Client: The target is an HU family DNA-binding protein from Campylobacterota.

Its sequence is: MKKSMLINEIADKTGLPKSEVEVIVNSMLDSITDALKAREAVSFIGFGSFVPVKKNAREIYIPGTTKKVQVEEKYGIRFKPSKKLKSVIEES

The starting minibinder is: SKEITFAEAKTPEEYKAVVNRIIKLLEKKVEKAVKKVSPEEAKKIKKQFKKAKDEAKKMVKNGEKDKKAIASLLFELIFLILIASASSSSSSS

Backbone model:
């Protein structure tokens, strides 16, 4: 499903003009992006959460040796579906 | 009439007017959508909708002009309508 089709569906279901829906959707996506950059989670009740994931920089031993390597700090994103969303998908 | 869109709003009074208009419309839609879901689900959606509505109204009453912050709350209201629509069972009607 393309973004434009999603905007059309939202406009139909809400009665809002497509242009207004588009601005709201784009602003919300920008807000989610900004929050994740700041390492803050974003939760949508009944749907799920976008959660920043960080692995700290550290030194680890190469298995079976006394040698160490530097593992750099990593940032990622995880989506945690709500119980409700999981239930809806399993019933389909 | 002098209705402005969310895209056009710039001042706190403009955001207040736009948000109140959008909420009024979304309230009608969410009430219609929850009639097709279980009473337990309808109660959860209405509670969450009221919470987000109250937050959005408080935000613009306090003079908020952050379009992204306001849009996030408006989207939450929209999202609850989408969840109610996705949860409805047409086979029971």
């Amino acid at each position: 499903m393309k973004k434009s089709m999603l905007i059309n569906e939202i406009a139909d279901k809400t009665g809002l003009p497509k242009s207004e829906v588009e601005v709201i959707v784009n602003s919300m996506l920008d807000s989610i992006t900004d929050a994740l950059k700041a390492r803050e989670a974003v939760s949508f009740i009944g749907f799920g959460s976008f959660v920043p994931v960080k692995k700290n920089a550290r030194e680890i031993y190469i298995p079976g040796t006394t040698k160490k390597v530097q593992v750099e700090e990593k940032y990622g994103i995880r989506f945690k579906p709500s119980k409700k969303l999981k239930s809806v998908i399993e019933e389909s | 009439s002098k209705e402005i869109t969310f895209a056009e709003a710039k001042t706190p009074e403009e955001y207040k007017a736009v948000v109140n208009r959008i909420i009024k419309l979304l309230e009608k839609k969410v009430e219609k959508a929850v009639k097709k879901v279980s009473p337990e689900e309808a109660k959860k959606i209405k509670k969450q909708f009221k919470k987000a509505k109250d937050e959005a109204k408080k935000m613009v009453k306090n003079g908020e002009k952050d379009k992204k912050a306001i849009a996030s709350l408006l989207f939450e209201l929209i999202f609850l309508i989408l969840i109610a629509s996705a949860s409805s069972s047409s086979s029971s009607s």

Consultant: Every structure and binding outcome here is a computed prediction, and none is measured.

Client: Which direction does binding move with A71->G/E76->Q in the binder?

Consultant: Upward, by prediction, so this mutant becomes the parent. G71 only grazes target I24 and S27, as the alanine does. E76 has no steady partner, while Q76 brushes target M28, and binder I78 loses target L16. Removing a charge beside a hydrophobic patch may help, but neither mutation can be credited alone.

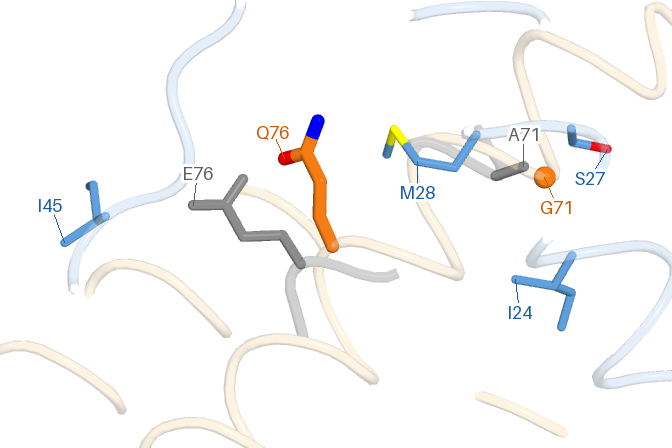
Binder A71->G/E76->Q near target I24, S27, M28 and I45, with old side chains gray, new ones orange and target residues blue. Dashes in these pictures mark polar contacts in a single prediction; the discussion ignores those that don't recur across predictions.

Client: Would you expect F6->L/K29->R to loosen the binder's hold?

Consultant: No, the predicted hold is about the same, and the parent stays. In the binder's opening loop, L6 stops packing against target E20 but keeps the backbone hydrogen bond to it, and still covers target V23 and I24. On helix 1, R29 retains target T14 and adds hydrogen bonds to the target backbone at D12 and K13, without a net benefit.

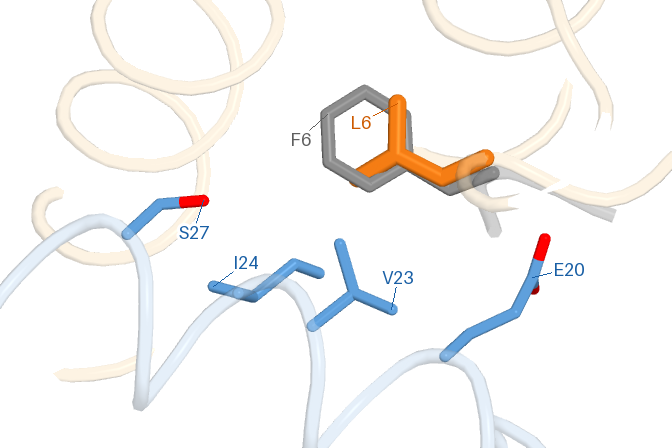
Binder F6->L beside target E20, V23, I24 and S27.

Client: L26->F/G71->P: keep or toss?

Consultant: Toss; predicted binding is far worse. F26 extends from target T14 to L16, and P71 presses against target S27, but binder F6 loses target E20 and binder L82 loses target I10. Proline lacks the backbone NH that a helix relies on, so it may distort helix 3, though the bulkier F26 could also shift the fit.

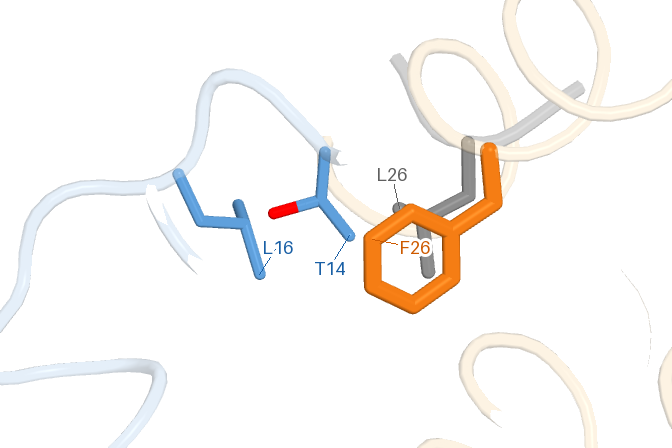
Binder L26->F beside target T14 and L16.

Client: Comment on whether T5->S/V30->I favours or disfavours binding.

Consultant: It does neither in the model, so the parent stands. Loop residue S5 lies against target E20 just as threonine does, suggesting the methyl group is dispensable. Binder position 30 has no lasting target contact with either side chain.

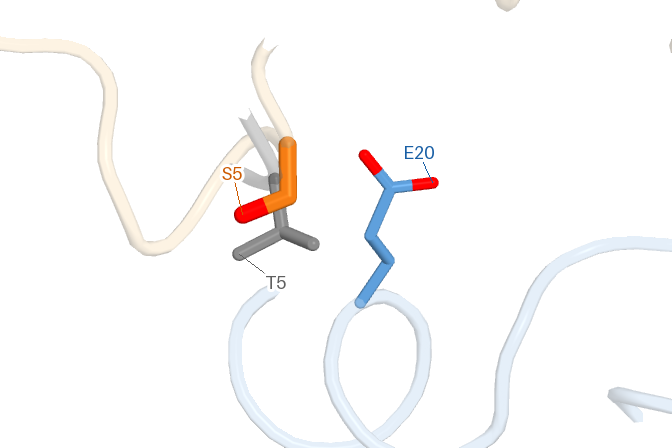
Binder T5->S next to target E20.

Client: Is it correct to say that F6->R/K29->H outperforms the parent?

Consultant: No, it is predicted to underperform. R6 gives up the backbone hydrogen bond to target E20 and the packing across target E20, V23 and I24, and merely skims target S19. H29 stays on target T14 and bonds to its backbone. The likelier cost is replacing a hydrophobic loop anchor with a charged side chain.

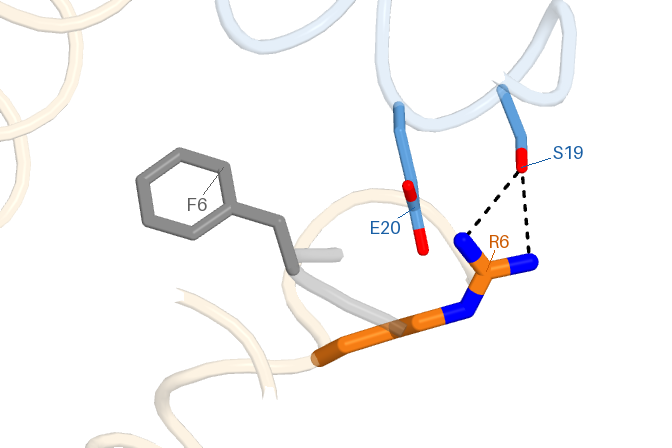
Binder F6->R near target S19 and E20, with the old binder laid onto the new pose.

Client: In which direction does K67->Y/K68->R push binding?

Consultant: Downward, in the prediction. K67 lightly touches target V23 and S27, and Y67 only the latter. R68 preserves the salt bridge to target D34 and the contact with target D30, but leaves target S27, while binder L82 slips off target I10. These modest changes don't show which mutation is responsible.

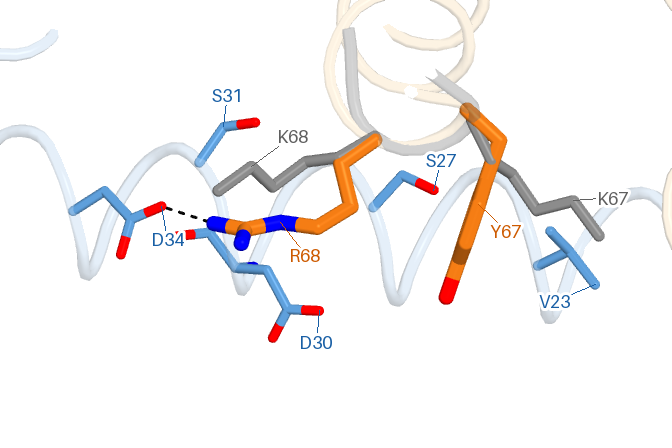
Binder K67->Y/K68->R with target V23, S27, D30, S31 and D34.

Client: Which way does binding move with E14->Q/K29->R?

Consultant: Nowhere; modelled binding stays about flat, and the parent is retained. Binder position 14 has no steady target partner before or after. R29 again adds hydrogen bonds to the backbone of target D12 and K13. Such bonds may do little more than replace ones made with water.

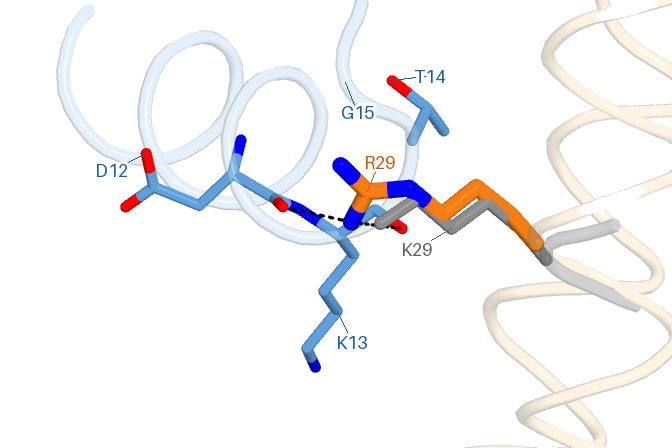
Binder K29->R alongside target D12, K13, T14 and G15.

Client: Would you expect F6->V/R21->K to loosen the hold?

Consultant: Yes, the predicted hold loosens. V6 hardly reaches target E20 and V23, losing both the backbone hydrogen bond and target I24. K21 drops the salt bridge that arginine makes with target E20. Since leucine is tolerated at binder position 6, valine may be too short, although this pair cannot separate that from the lost salt bridge.

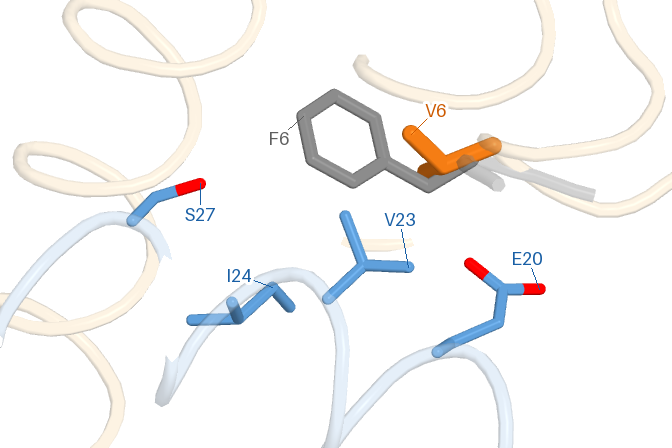
Binder F6->V with target E20, V23, I24 and S27.

Client: K68->R/I78->E: keep or toss, binding-wise?

Consultant: Toss; computed binding worsens. I78 sits among target I10, T14 and I24. E78 keeps these neighbours and adds target L16, but a carboxylate in so nonpolar a site probably pays heavily for shedding water. R68 still pairs with target D34, yet it also appears in an earlier losing mutant and may share the blame.

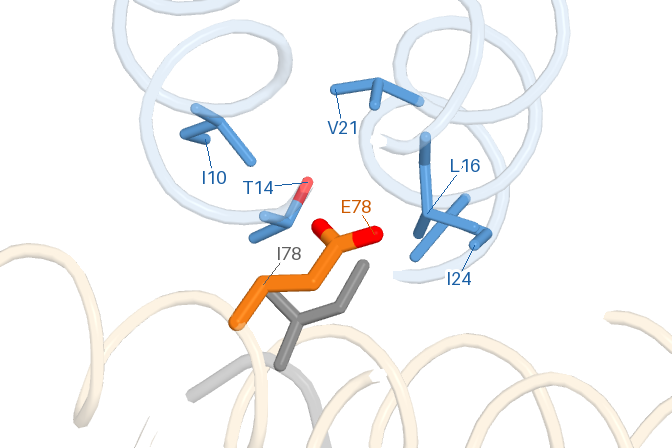
Binder I78->E among target I10, T14, L16, V21 and I24.

Client: Does F6->L/F75->L favour or disfavour binding?

Consultant: It strongly disfavours predicted binding. On helix 3, F75 spans target I24, V25, M28 and F44, whereas L75 reaches only I24 and M28. L6 keeps its backbone bond to target E20 but packs only against target V23. Because F6->L is tolerated in an earlier mutant, I suspect the loss of the ring at binder position 75, which bridges the target's helix and strand.

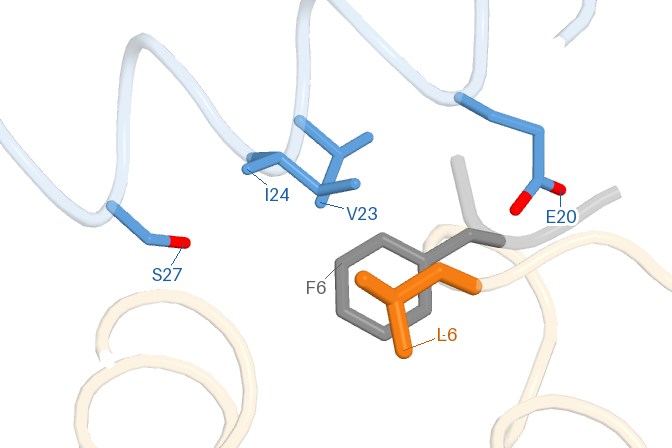
Binder F6->L near target E20, V23, I24 and S27.

Client: Is it fair to say that R21->K/K29->H outperforms the parent?

Consultant: No, predicted performance is on par, so the parent remains. K21 again loses the salt bridge to target E20, while binder A7 gains a backbone hydrogen bond to that residue. H29 touches target K13 and T14 and bonds to the latter's backbone. The salt bridge thus looks dispensable, and the earlier losses involving these mutations point more firmly to binder position 6.

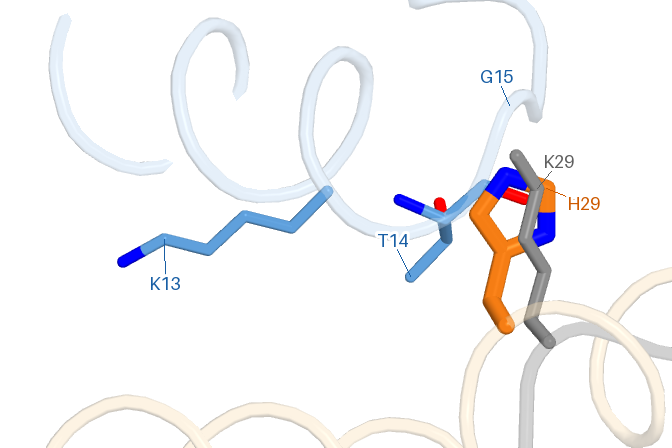
Binder K29->H beside target K13, T14 and G15.

Client: In which direction does R21->K/K68->D push binding?

Consultant: Downward, as modelled. K68 forms a salt bridge with target D34, whereas D68 puts a negative charge close to target D30 and D34, albeit with a backbone hydrogen bond to target S31. K21 loses target E20 as before. With that loss tolerated in the previous mutant, repulsion at the acidic patch is the more plausible cause.

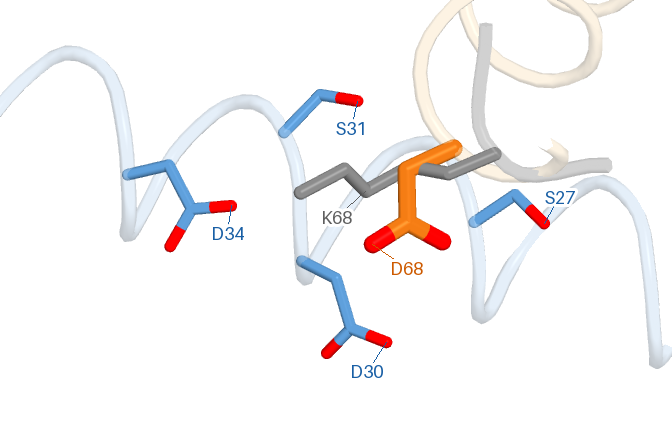
Binder K68->D facing target S27, D30, S31 and D34.

Client: Which direction does binding move with Q48->D/S72->M?

Consultant: Nowhere much in the prediction, and neither mutation is carried forward. On helix 2, D48 sits more firmly against target I45 than glutamine does and forms a salt bridge with target K84. M72 trades serine's hydrogen bonds to target S27 and S31 for packing against target V42 and F44, while binder F79 loses target F44. Gains and losses may cancel.

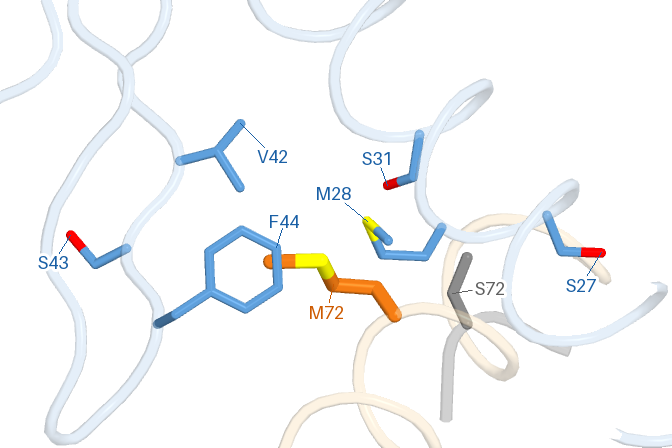
Binder S72->M with target S27, M28, S31, V42, S43 and F44.

Client: Would you expect F6->Y/V18->A to loosen the hold?

Consultant: No, the expected hold is essentially unchanged, and the parent stays. Y6 reproduces phenylalanine's backbone bond to target E20 and its packing across target E20, V23 and I24, so there seems to be room for the hydroxyl. A18 gives up only a glancing contact with target E20.

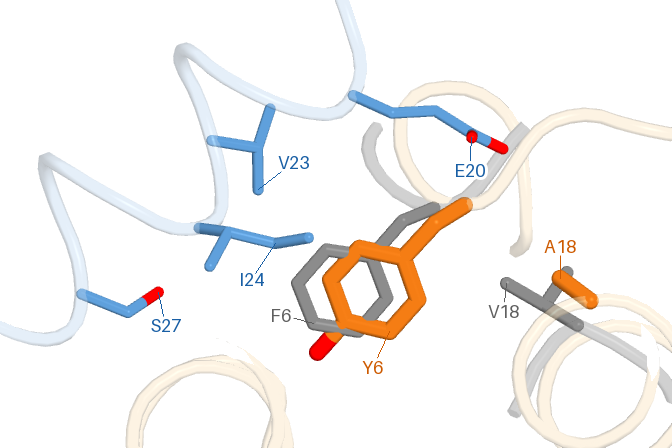
Binder F6->Y/V18->A near target E20, V23, I24 and S27.

Client: I22->V/L74->E: keep or toss?

Consultant: Toss; predicted binding falls sharply. In the parent, I22 rests against target L16 and L74 against target I24. The mutant cannot be placed reliably on the target, so there are no new contacts to interpret. A charge facing target I24 is a plausible problem, but shortening binder position 22 may contribute.

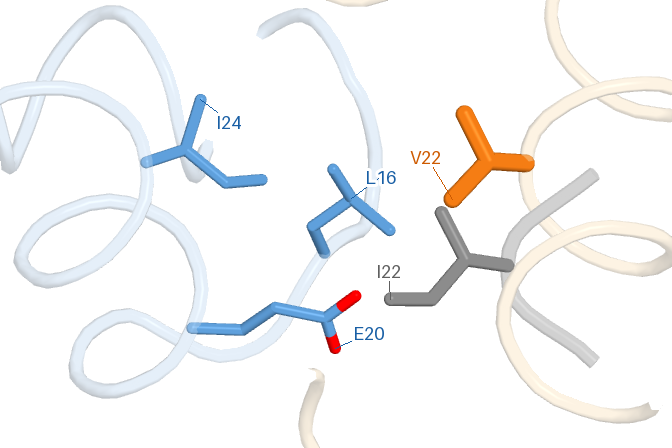
Binder I22->V with target L16, E20 and I24.

Client: Comment on whether S72->P/L74->M favours or disfavours binding.

Consultant: It disfavours binding in the model. M74 keeps leucine's contact with target I24. P72 lies against target M28 and S31 in place of serine's hydrogen bonds, and binder F79 and L82 lose target F44 and I10, respectively. The M72 mutant sheds those hydrogen bonds without a net penalty, so proline's strain on helix 3 is a better suspect, though M74 isn't cleared.

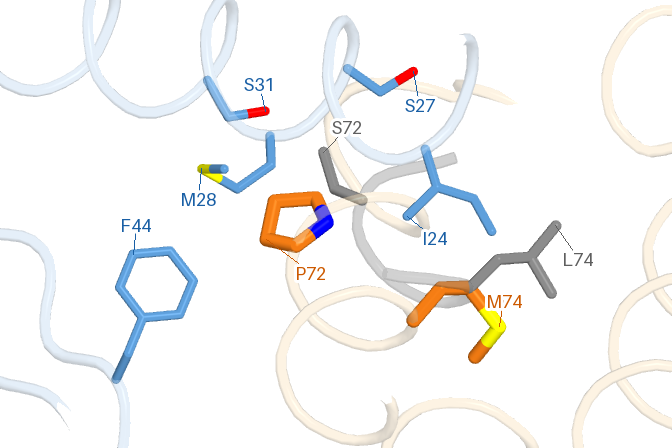
Binder S72->P/L74->M beside target I24, S27, M28, S31 and F44.

Client: Is it correct to say that Q48->N/F79->L outperforms the parent?

Consultant: Yes, it is predicted to bind better and becomes the parent. N48 settles against target I45, which glutamine only grazes, and L79 retains target F44 and F47. Binder Q76 now packs against target F44 and I45 and hydrogen-bonds to the I45 backbone, while binder S72 loses its bond to target S31. The smaller side chains may let this region fit more closely, but their contributions aren't separated.

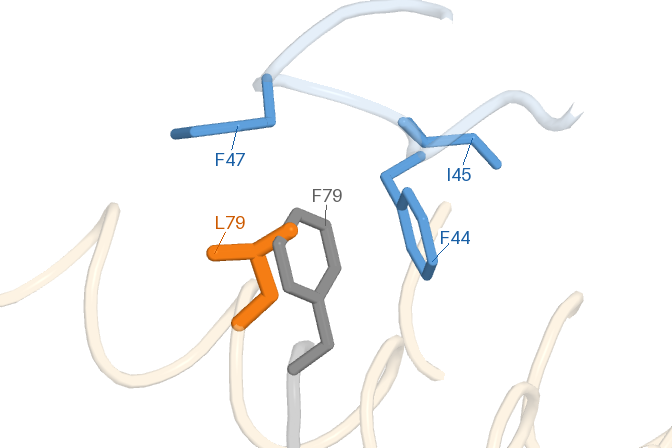
Binder F79->L beside target F44, I45 and F47.

Client: In which direction does F6->L/A52->V push binding?

Consultant: Nowhere; computed binding stays about level with the new parent, which is kept. L6 holds the backbone bond to target E20, though its packing narrows to target V23. A52 has no steady contact and V52 just brushes target I45, while binder S85 leaves target K13.

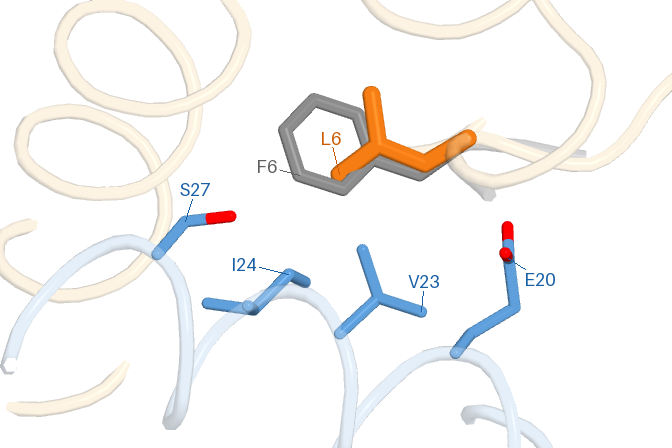
Binder F6->L alongside target E20, V23, I24 and S27.

Client: Which design is best overall?

Consultant: The one carrying Q48->N/A71->G/E76->Q/F79->L. It is predicted to bind far better than the start, with a confidently modelled interface.

Its sequence is: SKEITFAEAKTPEEYKAVVNRIIKLLEKKVEKAVKKVSPEEAKKIKKNFKKAKDEAKKMVKNGEKDKKAIGSLLFQLILLILIASASSSSSSS

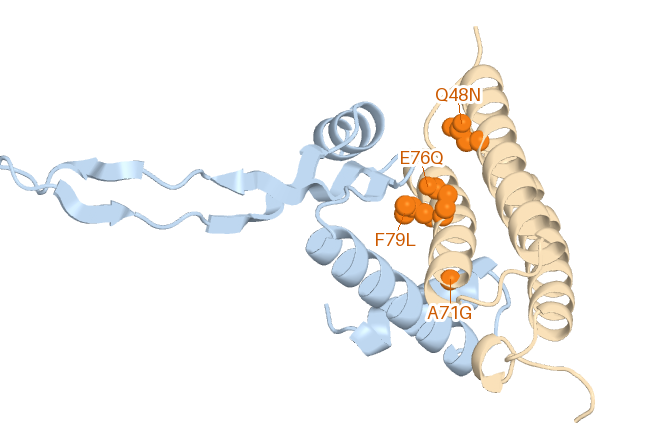
The whole final complex, with the target pale blue, the binder pale orange and side chains that differ from the start as orange spheres.

Client: What does this target want from a binder?

Consultant: The predictions favour a hydrophobic face on binder helix 3: L74 against target I24, aromatic F75 across target I24, V25, M28 and F44, and I78 against target I10, T14 and I24. Leucine suffices at binder position 79 to cover target F44 and F47. Around target I45, the best design uses the neutral amides N48 and Q76, each introduced alongside another mutation.

They also favour a sizeable hydrophobic side chain at binder position 6, whether phenylalanine, tyrosine or leucine, lying on target V23 while its backbone bonds to target E20. Lysine at binder position 68 suits the acidic target D30 and D34. Binder positions 21 and 29 are more forgiving, and extra hydrogen bonds from 29 bring no evident gain.

The things to avoid, all inferred from paired mutations, are on the binder: negative charge at 68, 74 or 78, proline at 71 or 72, shrinking F75 to leucine, and valine or arginine at 6.